Side-chain substitutions in a minibinder against a Paraglaciecola DUF6491 protein

The surface covered by this 81-residue minibinder comprised several strands, their adjoining loops and a short helical stretch of its target, a DUF6491 family protein from Paraglaciecola.

Target sequence: MNILKVTSVSVGVLILTSCSSLGVNLPSHDELLRMETEQDGRACVRQRSIRGYGSLDDDVISISSSGKKRYYLATTFMNCNSLLTSFKAGFKGDFFEVCGGRNDKIITSDEACPIKSIFEFENREAAFAAYERVEKTRDDLRADAKKEQEEKEKTLKNSAD

Starting binder sequence: GKAEFINVNLDDDGEEVTVMVIPDEDDGGESFEAKIEHRKGDDYEEKIATTLDEVEEALEEFFEDEDDVEATLKIVKILLQ

Backbone model:
């Protein structure tokens, strides 16, 4: 039983899966959206052009627009759970815009949620295609991390024997 | 000058209520002016409010459902904090 092989594999996998503290820290939706879209997350949407919004996850909000870019995805710094139960939201920004990479916020009837990034898309189909690829990547990484944890536990058990 | 917006859309029947809140720059943002807009097709109304009571009155004229008024007012209060 070679401990060096297990150690080398574990370090490499942890770097790739963003597991910095031995917890299962998958790459964030924000990080993967940046990679998937090649955007810096600093897109702006005109507040008066917003026509609808929804929650795709605790930290991902969809925004539809009547402007030239028809769809946006916004990420938050932390989970914004009140969006799942709120039927209204406000968009706090500056100069009649809401932008990623600023101190802009999505406001519910319960809280203000700081926006981390906003990504722009030509249409709804492009936005959801990007989001689905992000979700698939996270699912695959989660499955790989689970397999690696099971192999690590099996190896440690055999070594203790 | 900073402009702060709340976009509270209700679009079940092509009807929108929008609230825009702008801090008064002359007193460092201590007071505010709100514009409450109601749009239904080509029909458009707006009200100017400088107090939360005036905001609530405008919302009550535009919303039939008290739950809509309450939710919108809570959002305005958090924006103003």
């Amino acid at each position: 039983m070679n401990i060096l092989k297990v150690t080398s594999v574990s370090v490499g996998v942890l770097i790739l899966t963003s597991c910095s503290s031995l917890g299962v820290n998958l790459p964030s939706h924000d990080e993967l959206l940046r990679m998937e879209t090649e955007q810096d997350g600093r897109a702006c949407v005109r507040q008066r052009s917003i026509r609808g919004y929804g929650s795709l996850d605790d930290d991902v909000i969809s925004i539809s627009s009547s402007g030239k870019k028809r769809y946006y995805l916004a990420t938050t710094f932390m989970n914004c759970n009140s969006l799942l139960t709120s039927f209204k939201a406000g968009f706090k920004g500056d100069f009649f815009e809401v932008c990623g990479g600023r101190n802009d916020k999505i406001i519910t009837s319960d809280e203000a949620c700081p926006i981390k990034s906003i990504f722009e898309f030509e249409n709804r189909e492009a936005a959801f295609a990007a989001y689905e690829r992000v979700e698939k990547t996270r699912d695959d990484l989660r499955a790989d991390a689970k397999k690696e944890q099971e192999e690590k536990e099996k190896t440690l058990k055999n070594s203790a024997d | 000058g900073k402009a702060e917006f709340i976009n509270v859309n209700l679009d079940d029947d092509g009807e929108e209520v929008t609230v825009m809140v702008i801090p008064d720059e002359d007193d460092g943002g201590e007071s505010f002016e709100a514009k409450i807009e109601h749009r239904k097709g080509d029909d458009y109304e707006e009200k100017i409010a400088t107090t939360l009571d005036e905001v609530e009155e405008a919302l009550e004229e535009f919303f039939e459902d008290e739950d809509d008024v309450e939710a919108t007012l809570k959002i305005v209060k958090i924006l103003l904090q």

Structures and outcomes alike were computed, and none came from a laboratory measurement.

The target presented four basic side chains, Arg48, Arg51, Lys88 and Lys92, among nonpolar ones such as Phe87, Phe96 and Ile107. The binder met them with three strands and its second helix. Each variant carried two substitutions in the binder and was compared with the parent sequence, meaning the best design up to that point.

1. The variant with Leu10 to Trp and Asp68 to Tyr was predicted to perform far worse against the target than the parent sequence. Leu10, in a loop, had only grazed target Lys88, whereas Trp lay against target Arg51 and hydrogen-bonded to its backbone. In the second helix, Tyr68 rested on target Phe87 and gave up the salt bridge to Lys88, a loss that may have outweighed the new contacts.

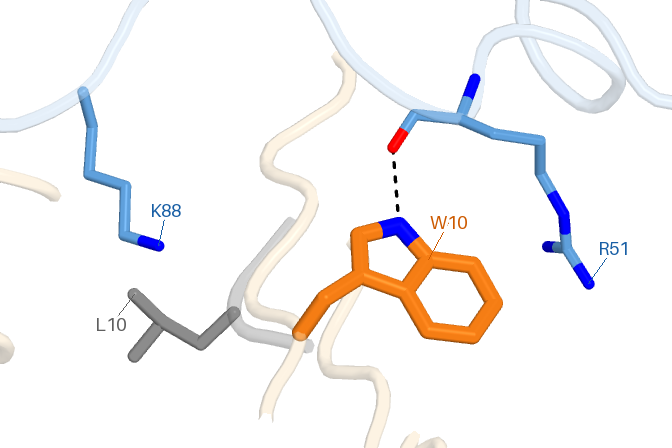
Leu10 to Trp beside target Arg51 and Lys88, with the old side chain gray, the new one orange and target residues blue. Here and below, any dashes link polar atoms that lie close in one sampled model; the text follows the consensus of the predictions, so the two can differ.

2. With Glu16 to Asp and Asp68 to Tyr, predicted affinity was greatly diminished. Glu16, on the second strand, had paired with target Arg51, and Asp68 with target Lys88. Shortening one acid and removing the other plausibly disturbed both salt bridges, but the variant could not be placed reliably on the target.

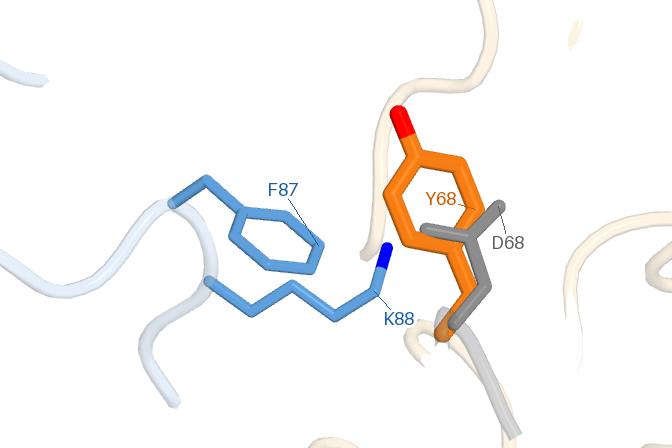
Asp68 to Tyr near target Phe87 and Lys88, with the variant laid onto the parent's pose.

3. The computed verdict on Asn7 to Thr with Leu79 to Arg was much worse binding. Asn7, on the first strand, had hydrogen-bonded to the backbone of target Gln47, and Leu79, late in the second helix, had leaned on target Ile107. No dependable complex emerged, although Arg would seem ill suited to a place between that nonpolar residue and the target's positive Lys92.

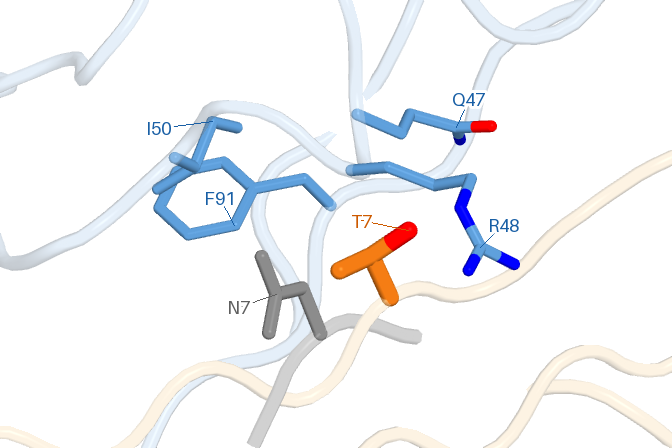
Asn7 to Thr with target Gln47, Arg48, Ile50 and Phe91.

4. On this prediction, Glu4 to Lys with Leu79 to Val made binding weaker. Lys4, on the first strand, still touched target Lys92 but could not form the salt bridge that Glu had made. Val79 preserved both the backbone hydrogen bond to target Lys92 and the contact with Ile107, so the charge reversal seemed the likelier cause.

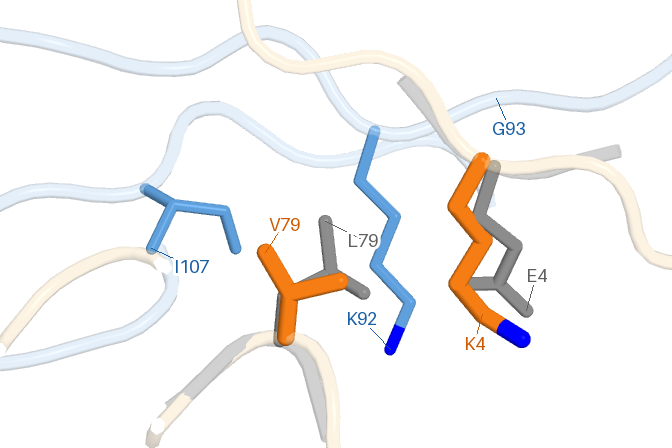
Glu4 to Lys and Leu79 to Val with target Lys92, Gly93 and Ile107.

5. The net result of Ala3 to Asn with Lys74 to His was far poorer predicted binding. Asn3, like Ala, only skimmed target Gly93 and Asp94. In the second helix, His74 stayed against target Ser109 and added a hydrogen bond to its backbone, while binder Ile78 lost touch with that serine. The first strand gained backbone hydrogen bonds, so the contacts did not explain so large a decline.

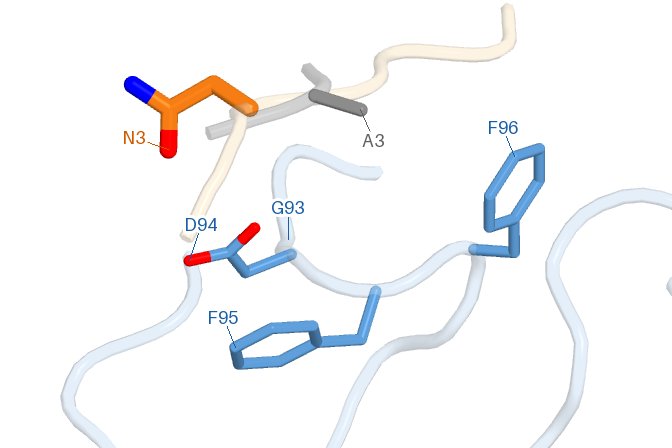
Ala3 to Asn beside target Gly93, Asp94, Phe95 and Phe96.

6. The variant with Ala3 to Glu and Leu79 to Lys performed far worse than the parent sequence in the prediction. Its position on the target was uncertain. Judging from the parent, each substitution may have brought like charges together, Glu3 near target Asp94 and Lys79 near target Lys92.

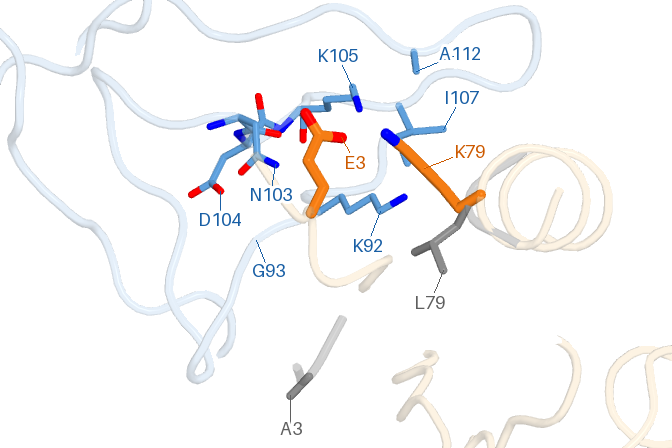
Ala3 to Glu and Leu79 to Lys, laid onto the parent's pose, with target residues including Lys92, Gly93 and Ile107.

7. After Asp68 to Ile and Leu79 to Tyr, modelled affinity fell sharply. Ile68 remained against target Lys88 but had no charge with which to pair. Tyr79 lay on target Lys92 and Ile107, without the backbone hydrogen bond that Leu had made to Lys92. The result again suggested that the acid at position 68 mattered, although it was never replaced alone.

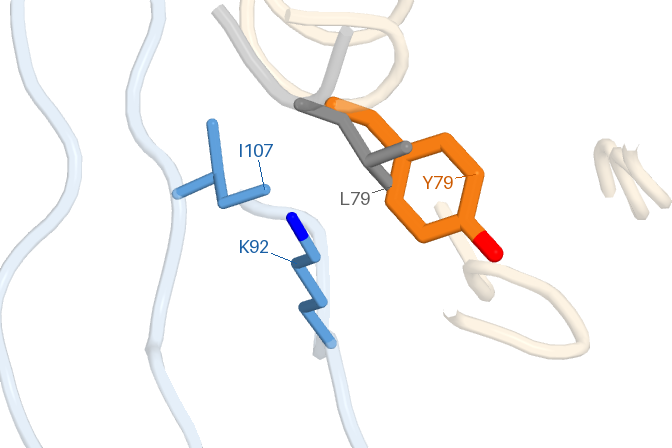
Leu79 to Tyr with target Lys92 and Ile107.

8. For Asn7 to His with Val8 to Tyr, the predicted verdict was worse binding. His7 exchanged the hydrogen bond to the backbone of target Gln47 for contact with Arg51, while Tyr8 met target Lys88 as Val had. Binder Phe5 gained contacts, but Ile78 drew away from target Ser109 and Asp110. Extra bulk on the strand may have been accommodated at the helix's expense.

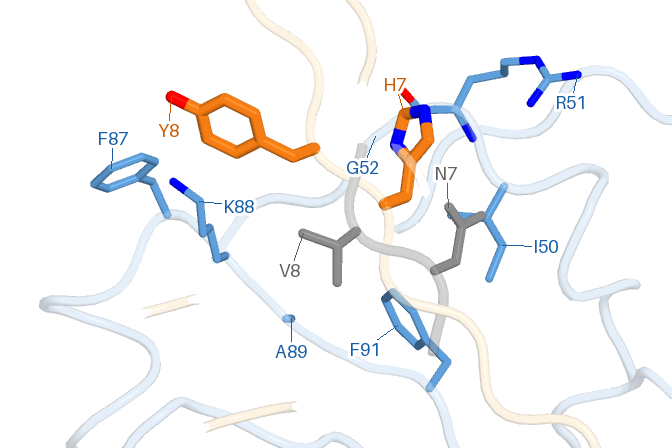
Asn7 to His and Val8 to Tyr among target residues including Ile50, Arg51 and Lys88.

9. Ala3 to Ser with Leu79 to Phe was predicted to make binding stronger. Ser3 formed a backbone hydrogen bond to target Asp94, which Ala had scarcely reached. Phe79 lost the backbone bond to target Lys92 but covered both Lys92 and Ile107, and binder Glu4 and Ile6 paired with the backbones of target Gly93 and Phe91. Closer strand pairing and a broader nonpolar contact may both have helped, though Tyr79 had touched the same residues in a much poorer variant. Both substitutions were carried forward.

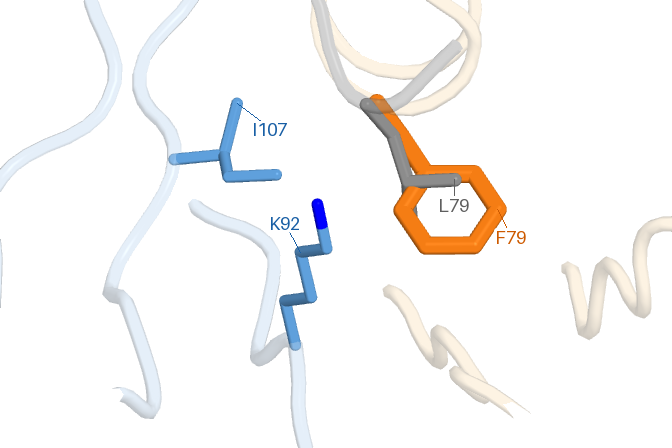
Leu79 to Phe with target Lys92 and Ile107.

10. On balance, Leu10 to Lys with Ala71 to Glu left predicted binding about the same. Leu10 had brushed target Arg51, and Lys found no lasting partner. Glu71, in the second helix, kept the contact with target Lys88 and added hydrogen bonds to the backbones of Phe87 and Lys88. The cost of stripping water from a carboxylate may have offset those bonds. The parent sequence was retained.

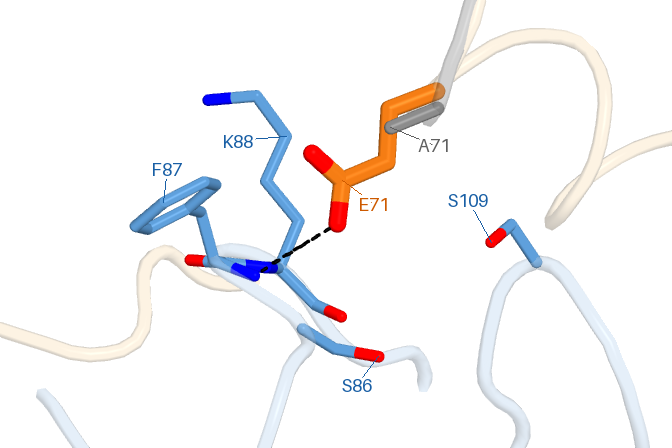
Ala71 to Glu with target Ser86, Phe87, Lys88 and Ser109.

11. Against the target, the variant with Val8 to Glu and Leu10 to Lys was computed to outperform the parent sequence. Val8, which in this parent lay against target Ile50 and Arg51, gave way to an acid that formed a salt bridge with Lys88. Lys10 made only glancing contacts, so the new bridge was the more plausible contributor. Binder Gly1 and Ser3 also gained backbone hydrogen bonds as Glu4 lost its own. Both substitutions passed into the parent sequence.

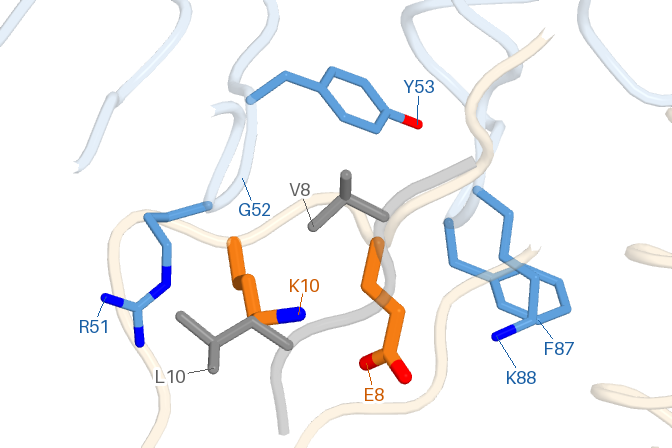
Val8 to Glu and Leu10 to Lys near target Arg51, Tyr53 and Lys88, with the old binder laid onto the new pose.

12. With Glu4 to Leu and Lys10 to Leu, predicted affinity improved. Glu4 had by then been resting on target Gly90 with no salt bridge, and Leu took over that contact, perhaps sparing the interface an unpaired charge. The restored Leu10 had no stable contact, although its neighbour Asn9 gained a hydrogen bond to the backbone of target Arg51 and binder Asn7 lost one to target Ile50. The two effects could not be separated, and this variant became the parent sequence.

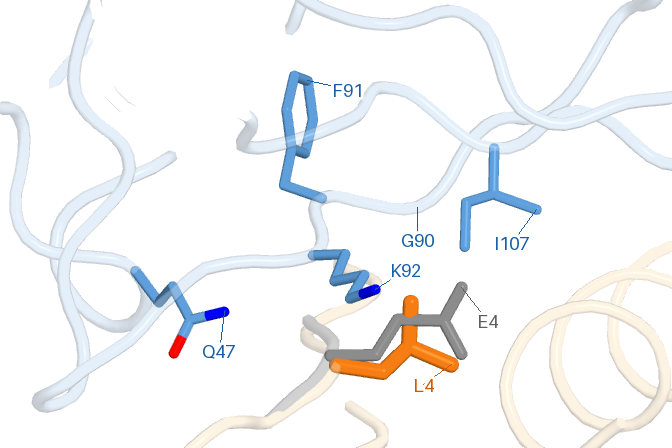
Glu4 to Leu with target Gln47, Gly90, Phe91, Lys92 and Ile107.

13. The modelled verdict on Leu4 to Arg with Ile6 to Val was much worse binding. Arg4 left target Gly90 and placed its positive charge close to Lys92, while binder Gly1 and Asn9 lost hydrogen bonds. Val6, like Ile, hardly met target Ala89 and Gly90, which pointed to repulsion at position 4 as the likelier cause.

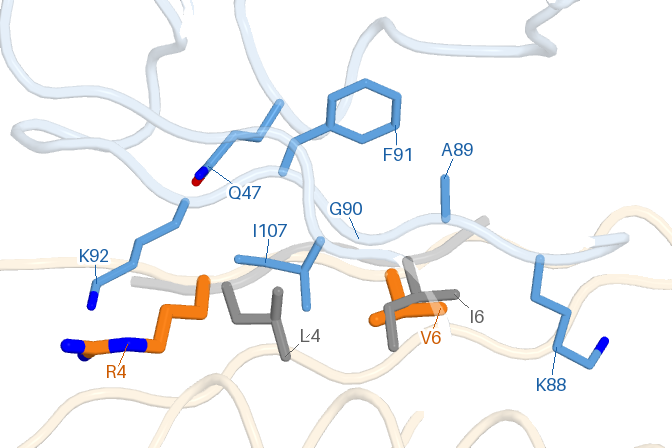
Leu4 to Arg and Ile6 to Val with target residues including Ala89, Gly90 and Lys92.

14. Phe5 to Tyr with Ile75 to Leu was expected to make binding weaker. Tyr5 kept the contacts with target Gln47, Arg48 and Ile50 and the backbone pairing with Phe91. Leu75 likewise stayed on target Lys88, Ala89, Ile107 and Thr108. Further along the helix, however, Ile78 parted from target Asp110 and Glu111, and Phe79 from target Ile107. Small changes of shape had apparently loosened the end of the helix, despite new contacts elsewhere.

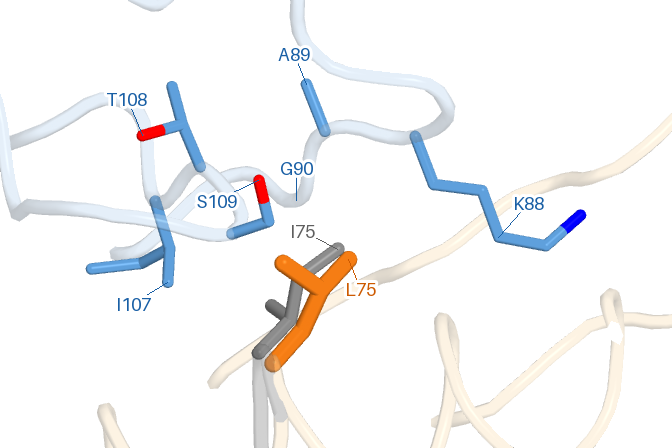
Ile75 to Leu among target residues including Lys88, Ala89, Ile107 and Thr108.

15. The upshot of Leu4 to His with Leu10 to Phe was far poorer predicted binding. His4 lay against target Lys92 instead of Gly90, and Phe10, like Leu, had no persistent partner. A polar ring may have suited position 4 less well than Leu, but the contacts left the size of the loss unexplained.

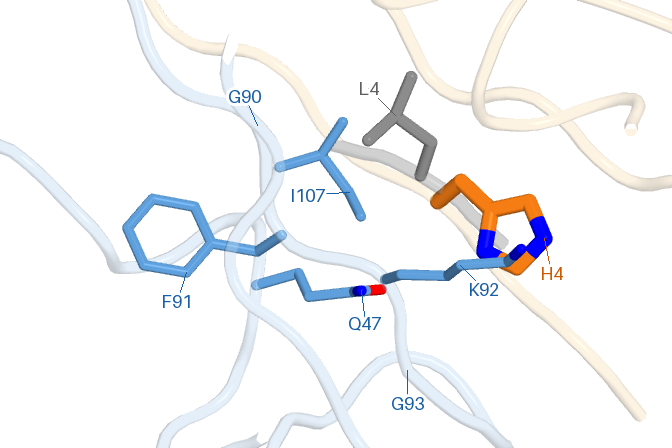
Leu4 to His with target residues including Gly90, Lys92 and Gly93.

16. The variant with Leu4 to Lys and Glu37 to Phe was predicted to perform far worse than the parent sequence. On the third strand, Phe37 forfeited the salt bridge to target Arg48 and scarcely reached that residue. The binder shifted, with Lys4 meeting target Phe96 and the backbone of Gly93, while binder Gly1 lost its bonds to target Asp94 and Phe95. Removing an acid and adding a base probably made a poor match for this positive surface.

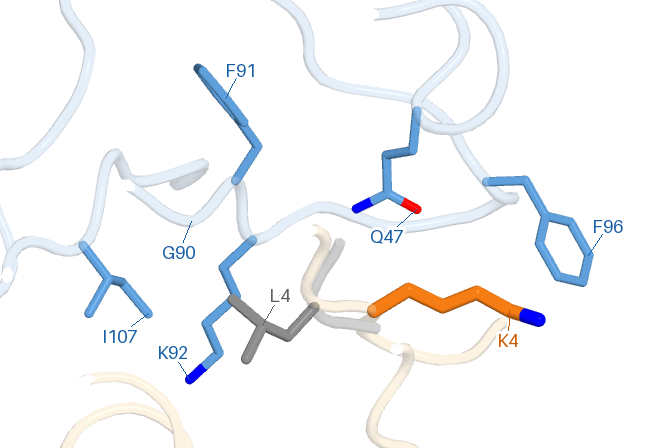
Leu4 to Lys with target residues including Gly90, Lys92 and Phe96.

The best design overall was variant 12, which differed from the start by Ala3 to Ser, Glu4 to Leu, Val8 to Glu and Leu79 to Phe. Its predicted binding was far better than that of the starting binder, and its interface was modelled with confidence.

Final binder sequence: GKSLFINENLDDDGEEVTVMVIPDEDDGGESFEAKIEHRKGDDYEEKIATTLDEVEEALEEFFEDEDDVEATLKIVKIFLQ

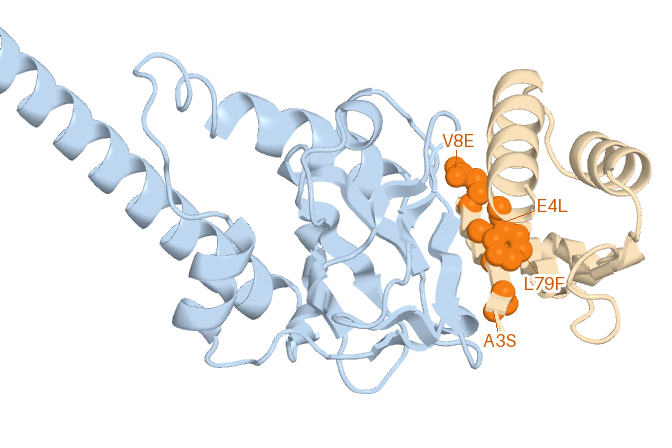
The whole final complex, with the target pale blue, the binder pale orange and the side chains that differ from the start as orange spheres.

The predictions favored a binder whose first strand and amino terminus paired with the target's backbone, Gly1, Ser3 and Phe5 bonding to target Phe95, Gly93 and Phe91 respectively. The preferred side chains there were a small Ser at position 3, a nonpolar Leu at 4 over target Gly90, and Phe at 5. In the second helix, Ile75, Ile78 and Phe79 formed a hydrophobic cluster around target Ile107, while Met20 and Ile22 of the second strand covered target Phe96. Acids answered the target's bases, with binder Glu8 and Asp68 facing Lys88, Glu16 facing Arg51 and Glu37 facing Arg48. Binder position 10 contributed little direct contact.

Because substitutions came in pairs, the preferences at single positions remained inferences. With that reservation, the predictions argued against Lys, Arg or His at binder position 4, a positive charge at 79, removal or shortening of the acids at 16, 37 and 68, and added bulk at 7 and 8.